Researcher: How does the starting minibinder sit on its target, a DUF3368 domain-containing protein from an unclassified Synechococcus?

Target, possibly one domain of the protein: MPVMIDYDKLHGKLSMSKLLSIEPAPLRKLLKAGLRRGASPQELNVVIVDQFKWSPDSEEARRLLGHLKDIGWLVFEQERWKTHF

Starting design: ARELLARLSEEEREALAFYEKLSRKSPRIGRRLRGAAVRFLRQLRTTPKDDEEERREIRQSFYVEMLDAMDDEEDEEAAAKKKKKKKKKKKQ

Predicted starting complex, target first:
Amino acid sequence: MPVMIDYDKLHGKLSMSKLLSIEPAPLRKLLKAGLRRGASPQELNVVIVDQFKWSPDSEEARRLLGHLKDIGWLVFEQERWKTHF
Amino acid sequence: ARELLARLSEEEREALAFYEKLSRKSPRIGRRLRGAAVRFLRQLRTTPKDDEEERREIRQSFYVEMLDAMDDEEDEEAAAKKKKKKKKKKKQ
Repeated sequence: MPVMIDYDKLHGKLSMSKLLSIEPAPLRKLLKAGLRRGASPQELNVVIVDQFKWSPDSEEARRLLGHLKDIGWLVFEQERWKTHF
Repeated sequence: ARELLARLSEEEREALAFYEKLSRKSPRIGRRLRGAAVRFLRQLRTTPKDDEEERREIRQSFYVEMLDAMDDEEDEEAAAKKKKKKKKKKKQ
């Protein structure tokens, strides 16, 4: 079952309400991994494989992570990916 | 309680509003998260308002607890379906 991302809904500033209601669940779990201390590249790759069933090197994974970085929801700092509000 | 709520930031009030929404949808989640909600408010009460870094950590901890509760309920539902399927196959 392929994971489908509605990129038109991924815009603006991330908020508590938006994060808790984000669909699909794999995306919500990815953003959860970036909370608090965040996720190492290896930890984030595990979420991609386990939840999305994508290779970390796939076009799908690169597009999603690139988009989330572009809109400021994921930021790479101190060798970890962090979810920013 | 009302006085404390008036002193919370918009983001902190939003977190409580979402907790209340989850509790109305699932009393089970609400009961699970009650301790986390109390801890959230207690920590904010004892943290200076201008200590944004610590207040952010307190908010994110509560977010993680709410997300964990949602994920665990989904996992329990999936496990229950598997157990019913396995029990049905065993009887056949």

Modeller: Mostly through its fourth helix. Binder Tyr63, Val64, Met66, Leu67 and Met70 cover a hydrophobic patch that includes target Met16, Leu19, Leu20 and Leu35, while binder Asp68, Asp71 and Glu74 form salt bridges with target Arg28 and Lys32. All structures and effects here are computed, not measured.

Researcher: The first candidate is p.Phe18Gln, in the second helix, where the ring rests on target Leu20.

Modeller: It is a better predicted binder and becomes the best design so far. Gln18 touches target Ser17 as well as Leu20, and its amide may suit this partly polar edge.

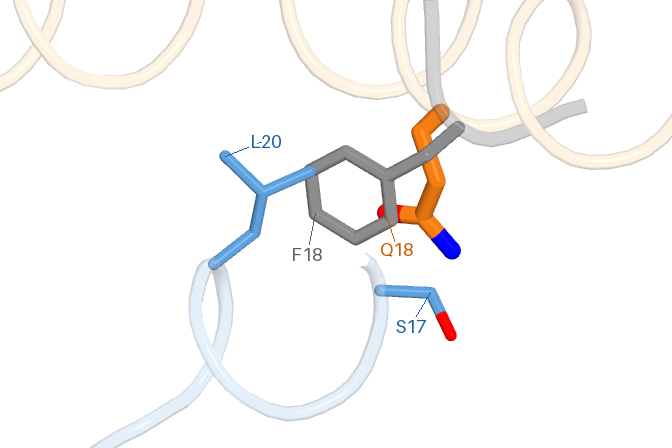
Binder p.Phe18Gln beside target Ser17 and Leu20, with the old side chain gray, the new one orange and target residues blue. These views use one predicted model apiece and draw its polar contacts as dashes; the description keeps to bonds found in a majority of the models.

Researcher: What about p.Leu67Val + p.Asp68Asn + p.Asp71Tyr? The leucine contacts target Leu19, Leu20, Arg28 and Lys32; the aspartates pair with those last two.

Modeller: It comes out far behind in the prediction, with no reliable placement on the target. Shrinking the leucine while removing two charges probably costs both packing and attraction.

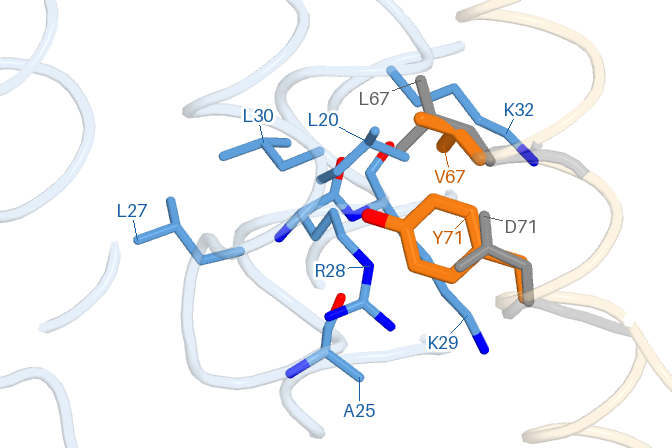
Binder p.Leu67Val and p.Asp71Tyr, overlaid on the earlier pose, near target Arg28, Lys29 and Lys32.

Researcher: And p.Leu67Phe alone, at that same site between the target's leucines and basic residues?

Modeller: That is predicted to be strongly deleterious. Phe67 keeps the leucine's neighbours and adds target Leu35, so lost contacts don't explain it. A rigid ring may simply fit less well.

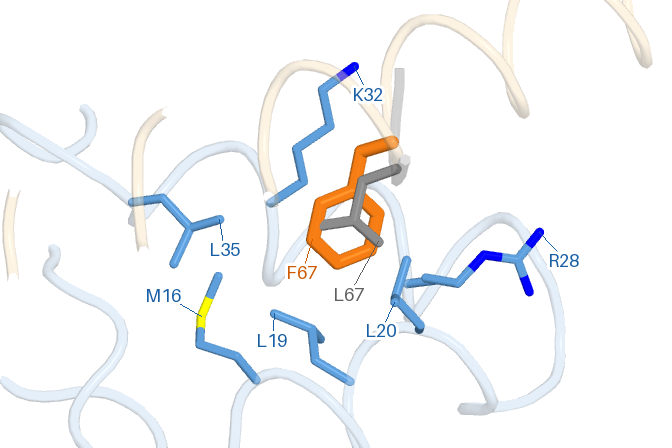
Binder p.Leu67Phe among target Leu19, Leu20, Arg28, Lys32 and Leu35.

Researcher: Next is p.Glu14Asp + p.Asp68Trp. Binder Glu14 touches target Ser17, and Asp68 pairs with target Lys32.

Modeller: This is a poorer predicted binder. Asp14 has no stable partner, and Trp68 lies against target Lys32 and Leu35. That packing may not repay the lost salt bridge, though either mutation could be responsible.

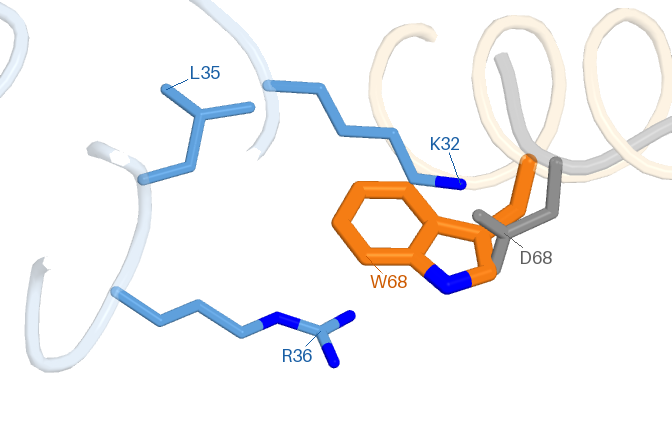
Binder p.Asp68Trp beside target Lys32, Leu35 and Arg36.

Researcher: How about p.Leu67Phe + p.Glu74Asn + p.Asp75Ser? Besides the leucine on the patch, it replaces acids paired with target Arg28 and Lys29, respectively.

Modeller: The prediction puts it far behind. Phe67 still lies on the patch, Asn74 only grazes target Arg28, and Ser75 loses contact. Phenylalanine alone is already costly, so the acids' share is unclear.

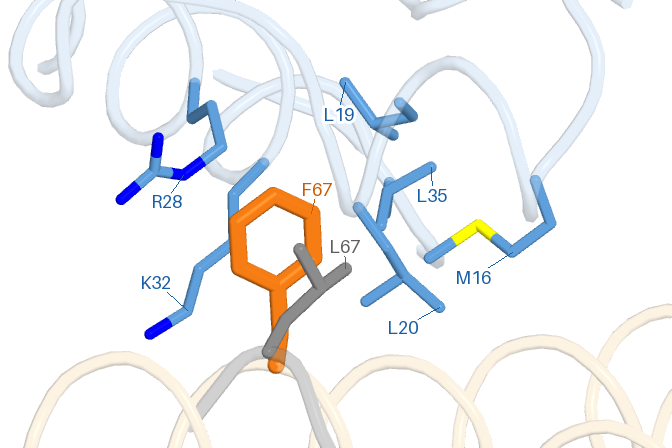
Binder p.Leu67Phe near target Met16, Leu19, Leu20, Arg28 and Lys32.

Researcher: Then p.Leu67Glu + p.Asp68Pro, replacing the leucine on the patch and the aspartate paired with target Lys32?

Modeller: It is a much poorer predicted binder, and the pose shifts. Glu67 forms a salt bridge with target Lys32 but leaves the target's leucines, while Pro68 makes no lasting contact. Proline probably also strains the helix.

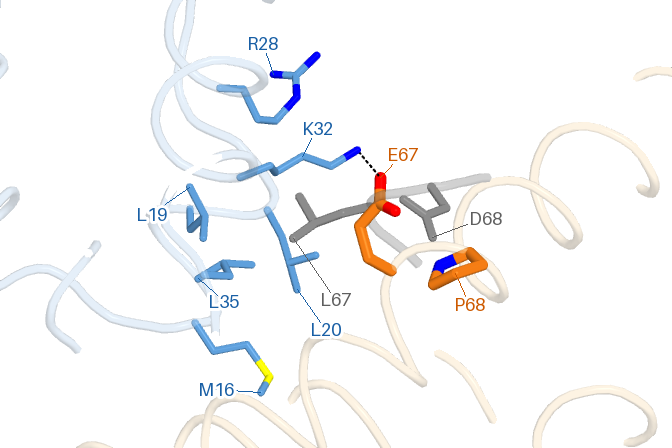
Binder p.Leu67Glu and p.Asp68Pro near target Leu19, Leu20 and Lys32.

Researcher: What of p.Glu14Arg + p.Leu67Val, changing the contact with target Ser17 and the leucine reaching target Leu19, Leu20, Arg28 and Lys32?

Modeller: The pair is predicted to be deleterious. Arg14 finds no steady partner, and Val67 retains only target Leu19 and Lys32. Valine seems too short to span the site, although its effect isn't isolated.

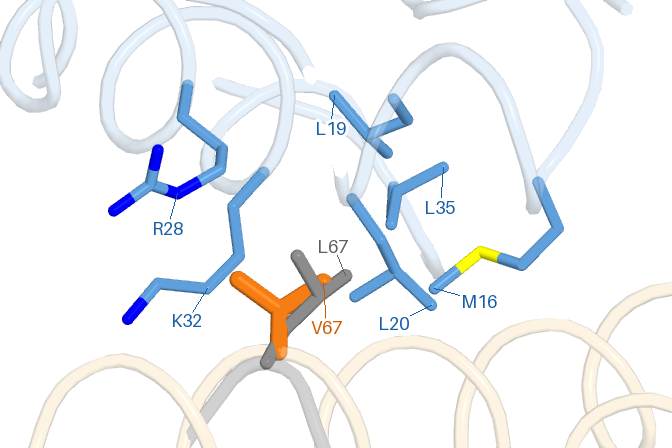
Binder p.Leu67Val amid target Leu19, Leu20, Arg28 and Lys32.

Researcher: Consider p.Tyr63Phe + p.Glu74Val. The tyrosine touches target Met16, Ser17 and Leu20, and the glutamate pairs with target Arg28.

Modeller: It comes out behind in the prediction. Phe63 leaves target Ser17 but adds Leu19, Leu35 and Phe85, while Val74 loses contact. Having no polar partner for target Arg28 at this position may outweigh the extra packing.

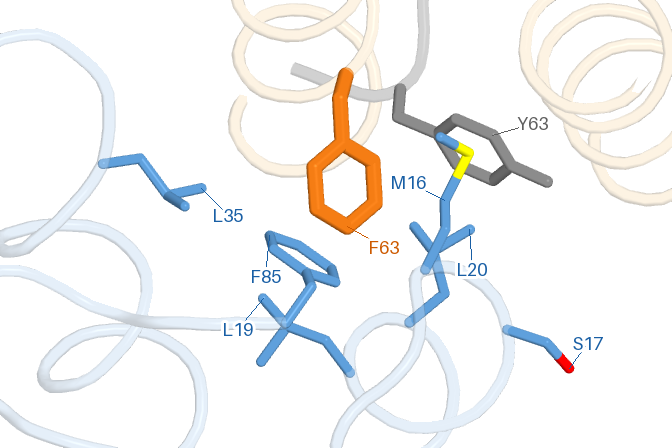
Binder p.Tyr63Phe among target Met16, Leu19, Leu20, Leu35 and Phe85.

Researcher: And p.Tyr63Ala + p.Leu67Lys + p.Glu74Lys? That changes two residues covering target Leu20, plus the acid paired with target Arg28.

Modeller: This is a far poorer predicted binder, and no dependable pose emerges. It likely strips hydrophobic cover while bringing positive charges toward an already basic surface.

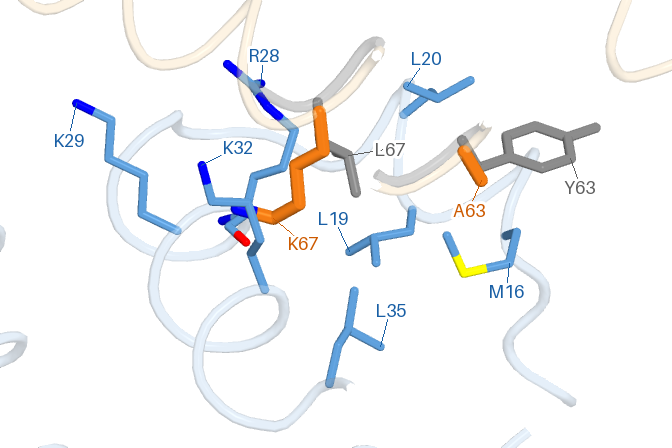
Binder p.Leu67Lys and p.Tyr63Ala, overlaid on the earlier pose, near target Met16, Leu20, Arg28 and Lys32.

Researcher: What does p.Asp71Trp do? The aspartate bridges target Arg28 and Lys32 and touches Lys29.

Modeller: It is predicted to be deleterious. Trp71 lies against the same residues but cannot form salt bridges, which suggests this cluster prefers negative charge to bulk.

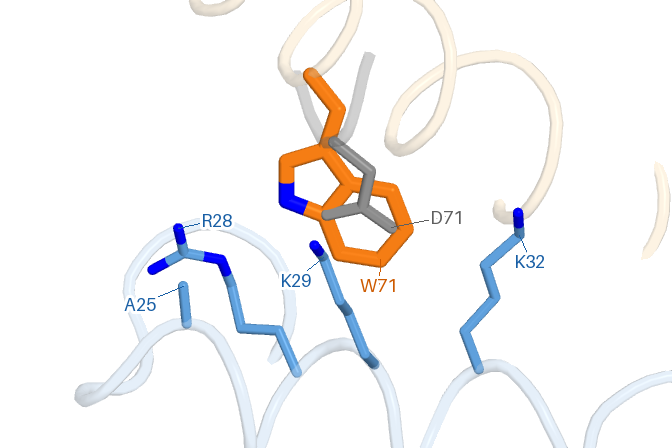
Binder p.Asp71Trp facing target Arg28, Lys29 and Lys32.

Researcher: And p.Lys83Ala, further along the fourth helix, where the lysine has no stable target contact?

Modeller: It is predicted to be neutral. Alanine makes no contact either, as expected away from the interface. The best design so far still carries only p.Phe18Gln.

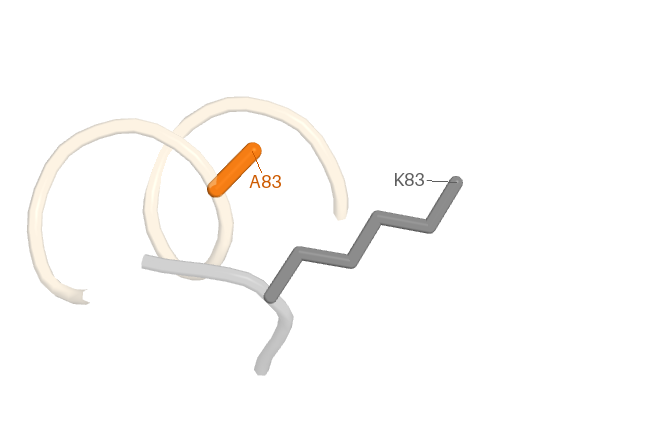
Binder p.Lys83Ala, with no target residue close enough to draw.

Researcher: Next comes p.Glu14Asp + p.Glu57Tyr. Binder Glu14 touches target Ser17, while Glu57, in the fourth helix, has no steady partner.

Modeller: It comes out ahead in the prediction, and both mutations carry forward. Asp14 just brushes target Met16, and Tyr57 lies against Arg36 and Arg37 in a target loop. Aromatic rings pack well against arginine, so tyrosine is the likelier contributor, though it is never tested alone.

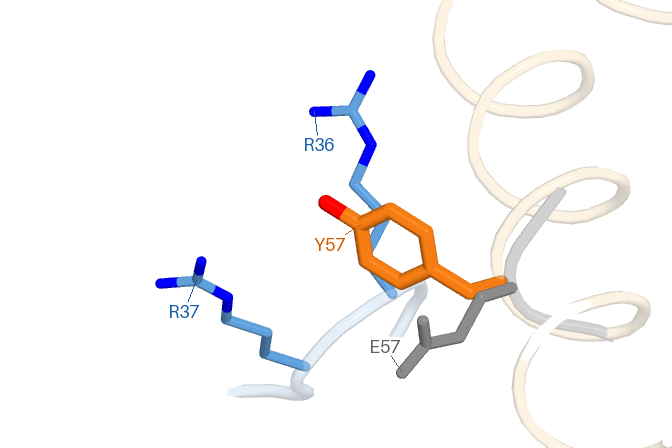
Binder p.Glu57Tyr beside target Arg36 and Arg37, with the old binder overlaid on the new pose.

Researcher: What about p.Asp14Asn + p.Gln18Arg + p.Val64Thr? Binder Asp14 grazes target Met16, Gln18 touches target Met16, Ser17 and Leu20, and Val64 rests on target Leu35 and Arg36.

Modeller: Together they are predicted to be strongly deleterious. Asn14 loses contact, Arg18 keeps only target Leu20, and Thr64 only target Arg36. Thinner packing at both sites is a plausible cause.

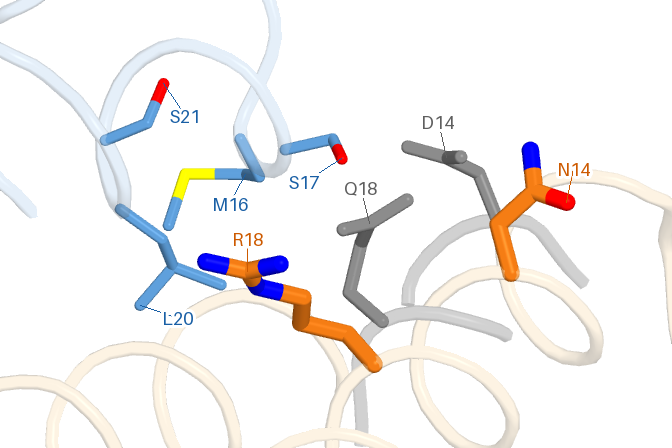
Binder p.Gln18Arg and p.Asp14Asn near target Met16, Ser17 and Leu20.

Researcher: Then p.Glu11Lys + p.Gln60Asp + p.Glu74Gln? Binder Glu11 has no stable contact, Gln60 touches target Leu35 and hydrogen-bonds to the Arg36 backbone, and Glu74 pairs with target Arg28.

Modeller: This is a better predicted binder and the new best design so far. Lys11 packs against the target's terminal Phe85 and hydrogen-bonds to its backbone. Asp60 keeps the glutamine's contacts and adds packing on target Arg36, while Gln74 holds target Arg28 by a hydrogen bond. Binder Arg56 also bonds to the backbone of target Thr83. Gripping the target's tail may help, but no single mutation can be credited.

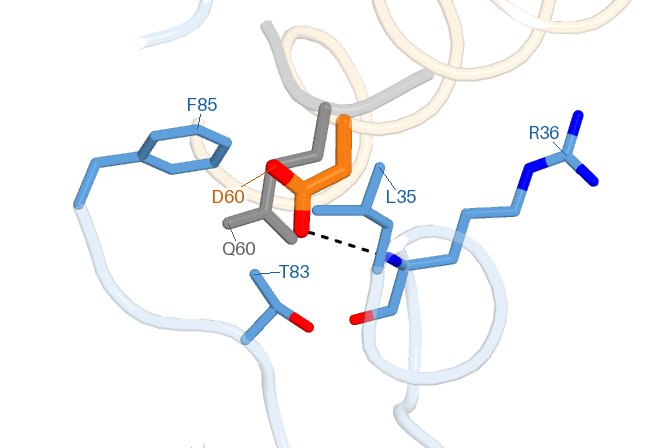
Binder p.Gln60Asp near target Leu35, Arg36, Thr83 and Phe85.

Researcher: How does p.Gln18Asn + p.Asp60Trp + p.Ser61Asp fare? Binder Gln18 now touches target Met16 and Ser17, Asp60 holds target Leu35 and Arg36, and Ser61 hydrogen-bonds to that arginine.

Modeller: It falls far behind in the prediction. Asn18 touches only target Leu20, Trp60 lies on target Leu35 and Phe85, and Asp61 forms a salt bridge with target Arg36. The hydrogen bonds to the backbones of target Arg36, Thr83 and Phe85 disappear, perhaps because tryptophan crowds that corner.

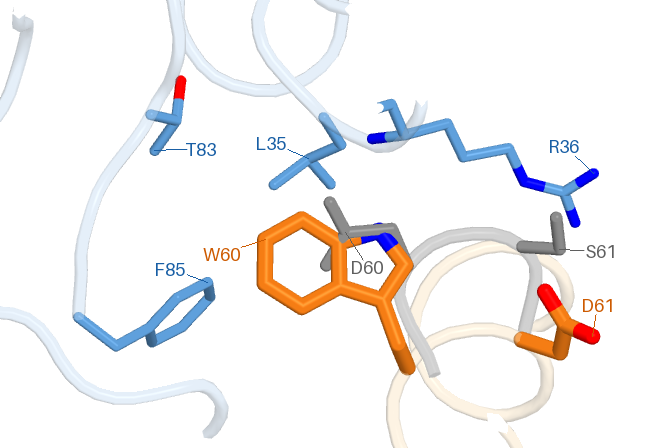
Binder p.Asp60Trp and p.Ser61Asp near target Leu35, Arg36, Thr83 and Phe85.

Researcher: And p.Tyr63Val + p.Met70Val? The tyrosine now rests on target Met16 and Phe85, and the methionine on target Leu20.

Modeller: The pair is predicted to be beneficial and is kept. Val63 contacts target Met16 and Leu35, while Val70 only skims target Leu20 and Arg28. Binder Lys11 and Asp14 now pack on target Met16, and Gln18 regains target Leu20. The smaller side chains may let the second helix settle closer.

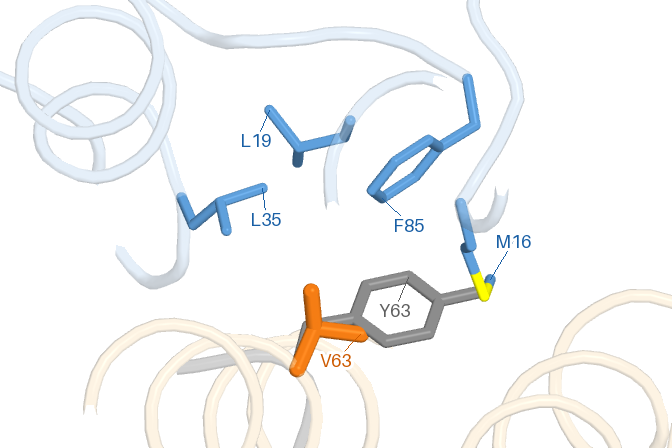
Binder p.Tyr63Val among target Met16, Leu19, Leu35 and Phe85.

Researcher: Which design is best overall?

Modeller: That last one, a far better predicted binder than the start, with a confidently modelled interface. It carries p.Glu11Lys + p.Asp14 in place of glutamate (p.Glu14Asp) + p.Phe18Gln + p.Glu57Tyr + p.Gln60Asp + p.Tyr63Val + p.Met70Val + p.Glu74Gln.

Final design: ARELLARLSEKERDALAQYEKLSRKSPRIGRRLRGAAVRFLRQLRTTPKDDEEERRYIRDSFVVEMLDAVDDEQDEEAAAKKKKKKKKKKKQ

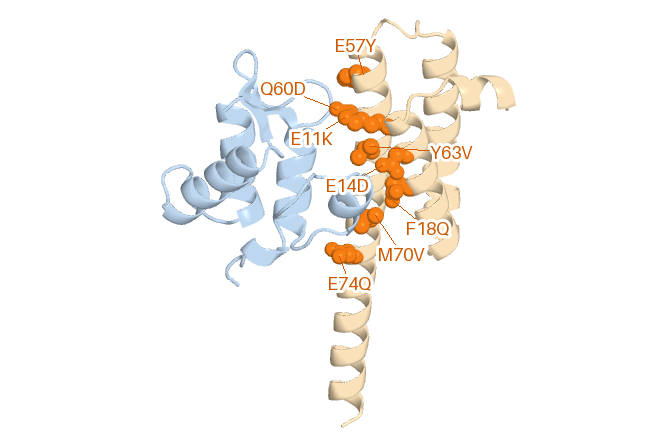
The final complex, with the target pale blue, the binder pale orange and side chains that differ from the start as orange spheres.

Researcher: So what does this target want from a binder?

Modeller: The predictions favor leucine at binder position 67, spanning target Leu19, Leu20, Arg28 and Lys32; every candidate replacing it falls behind. Nearby, they favor hydrophobic residues at 63 and 64, where valine suffices. Facing the target's basic cluster, they favor aspartates at 68 and 71 and a long polar residue at 74, which need not be charged.

At the edges, they favor glutamine at binder position 18, by target Ser17 and Leu20. With less certainty, since these arrive in combinations, they favor Tyr57 and Asp60 against the target's arginine loop and Lys11 at its terminal Phe85.

They disfavor a ring or a charge at binder position 67 and bulky aromatics in place of the interface aspartates. Touching more of the target is no predicted advantage when shape or charge is mismatched.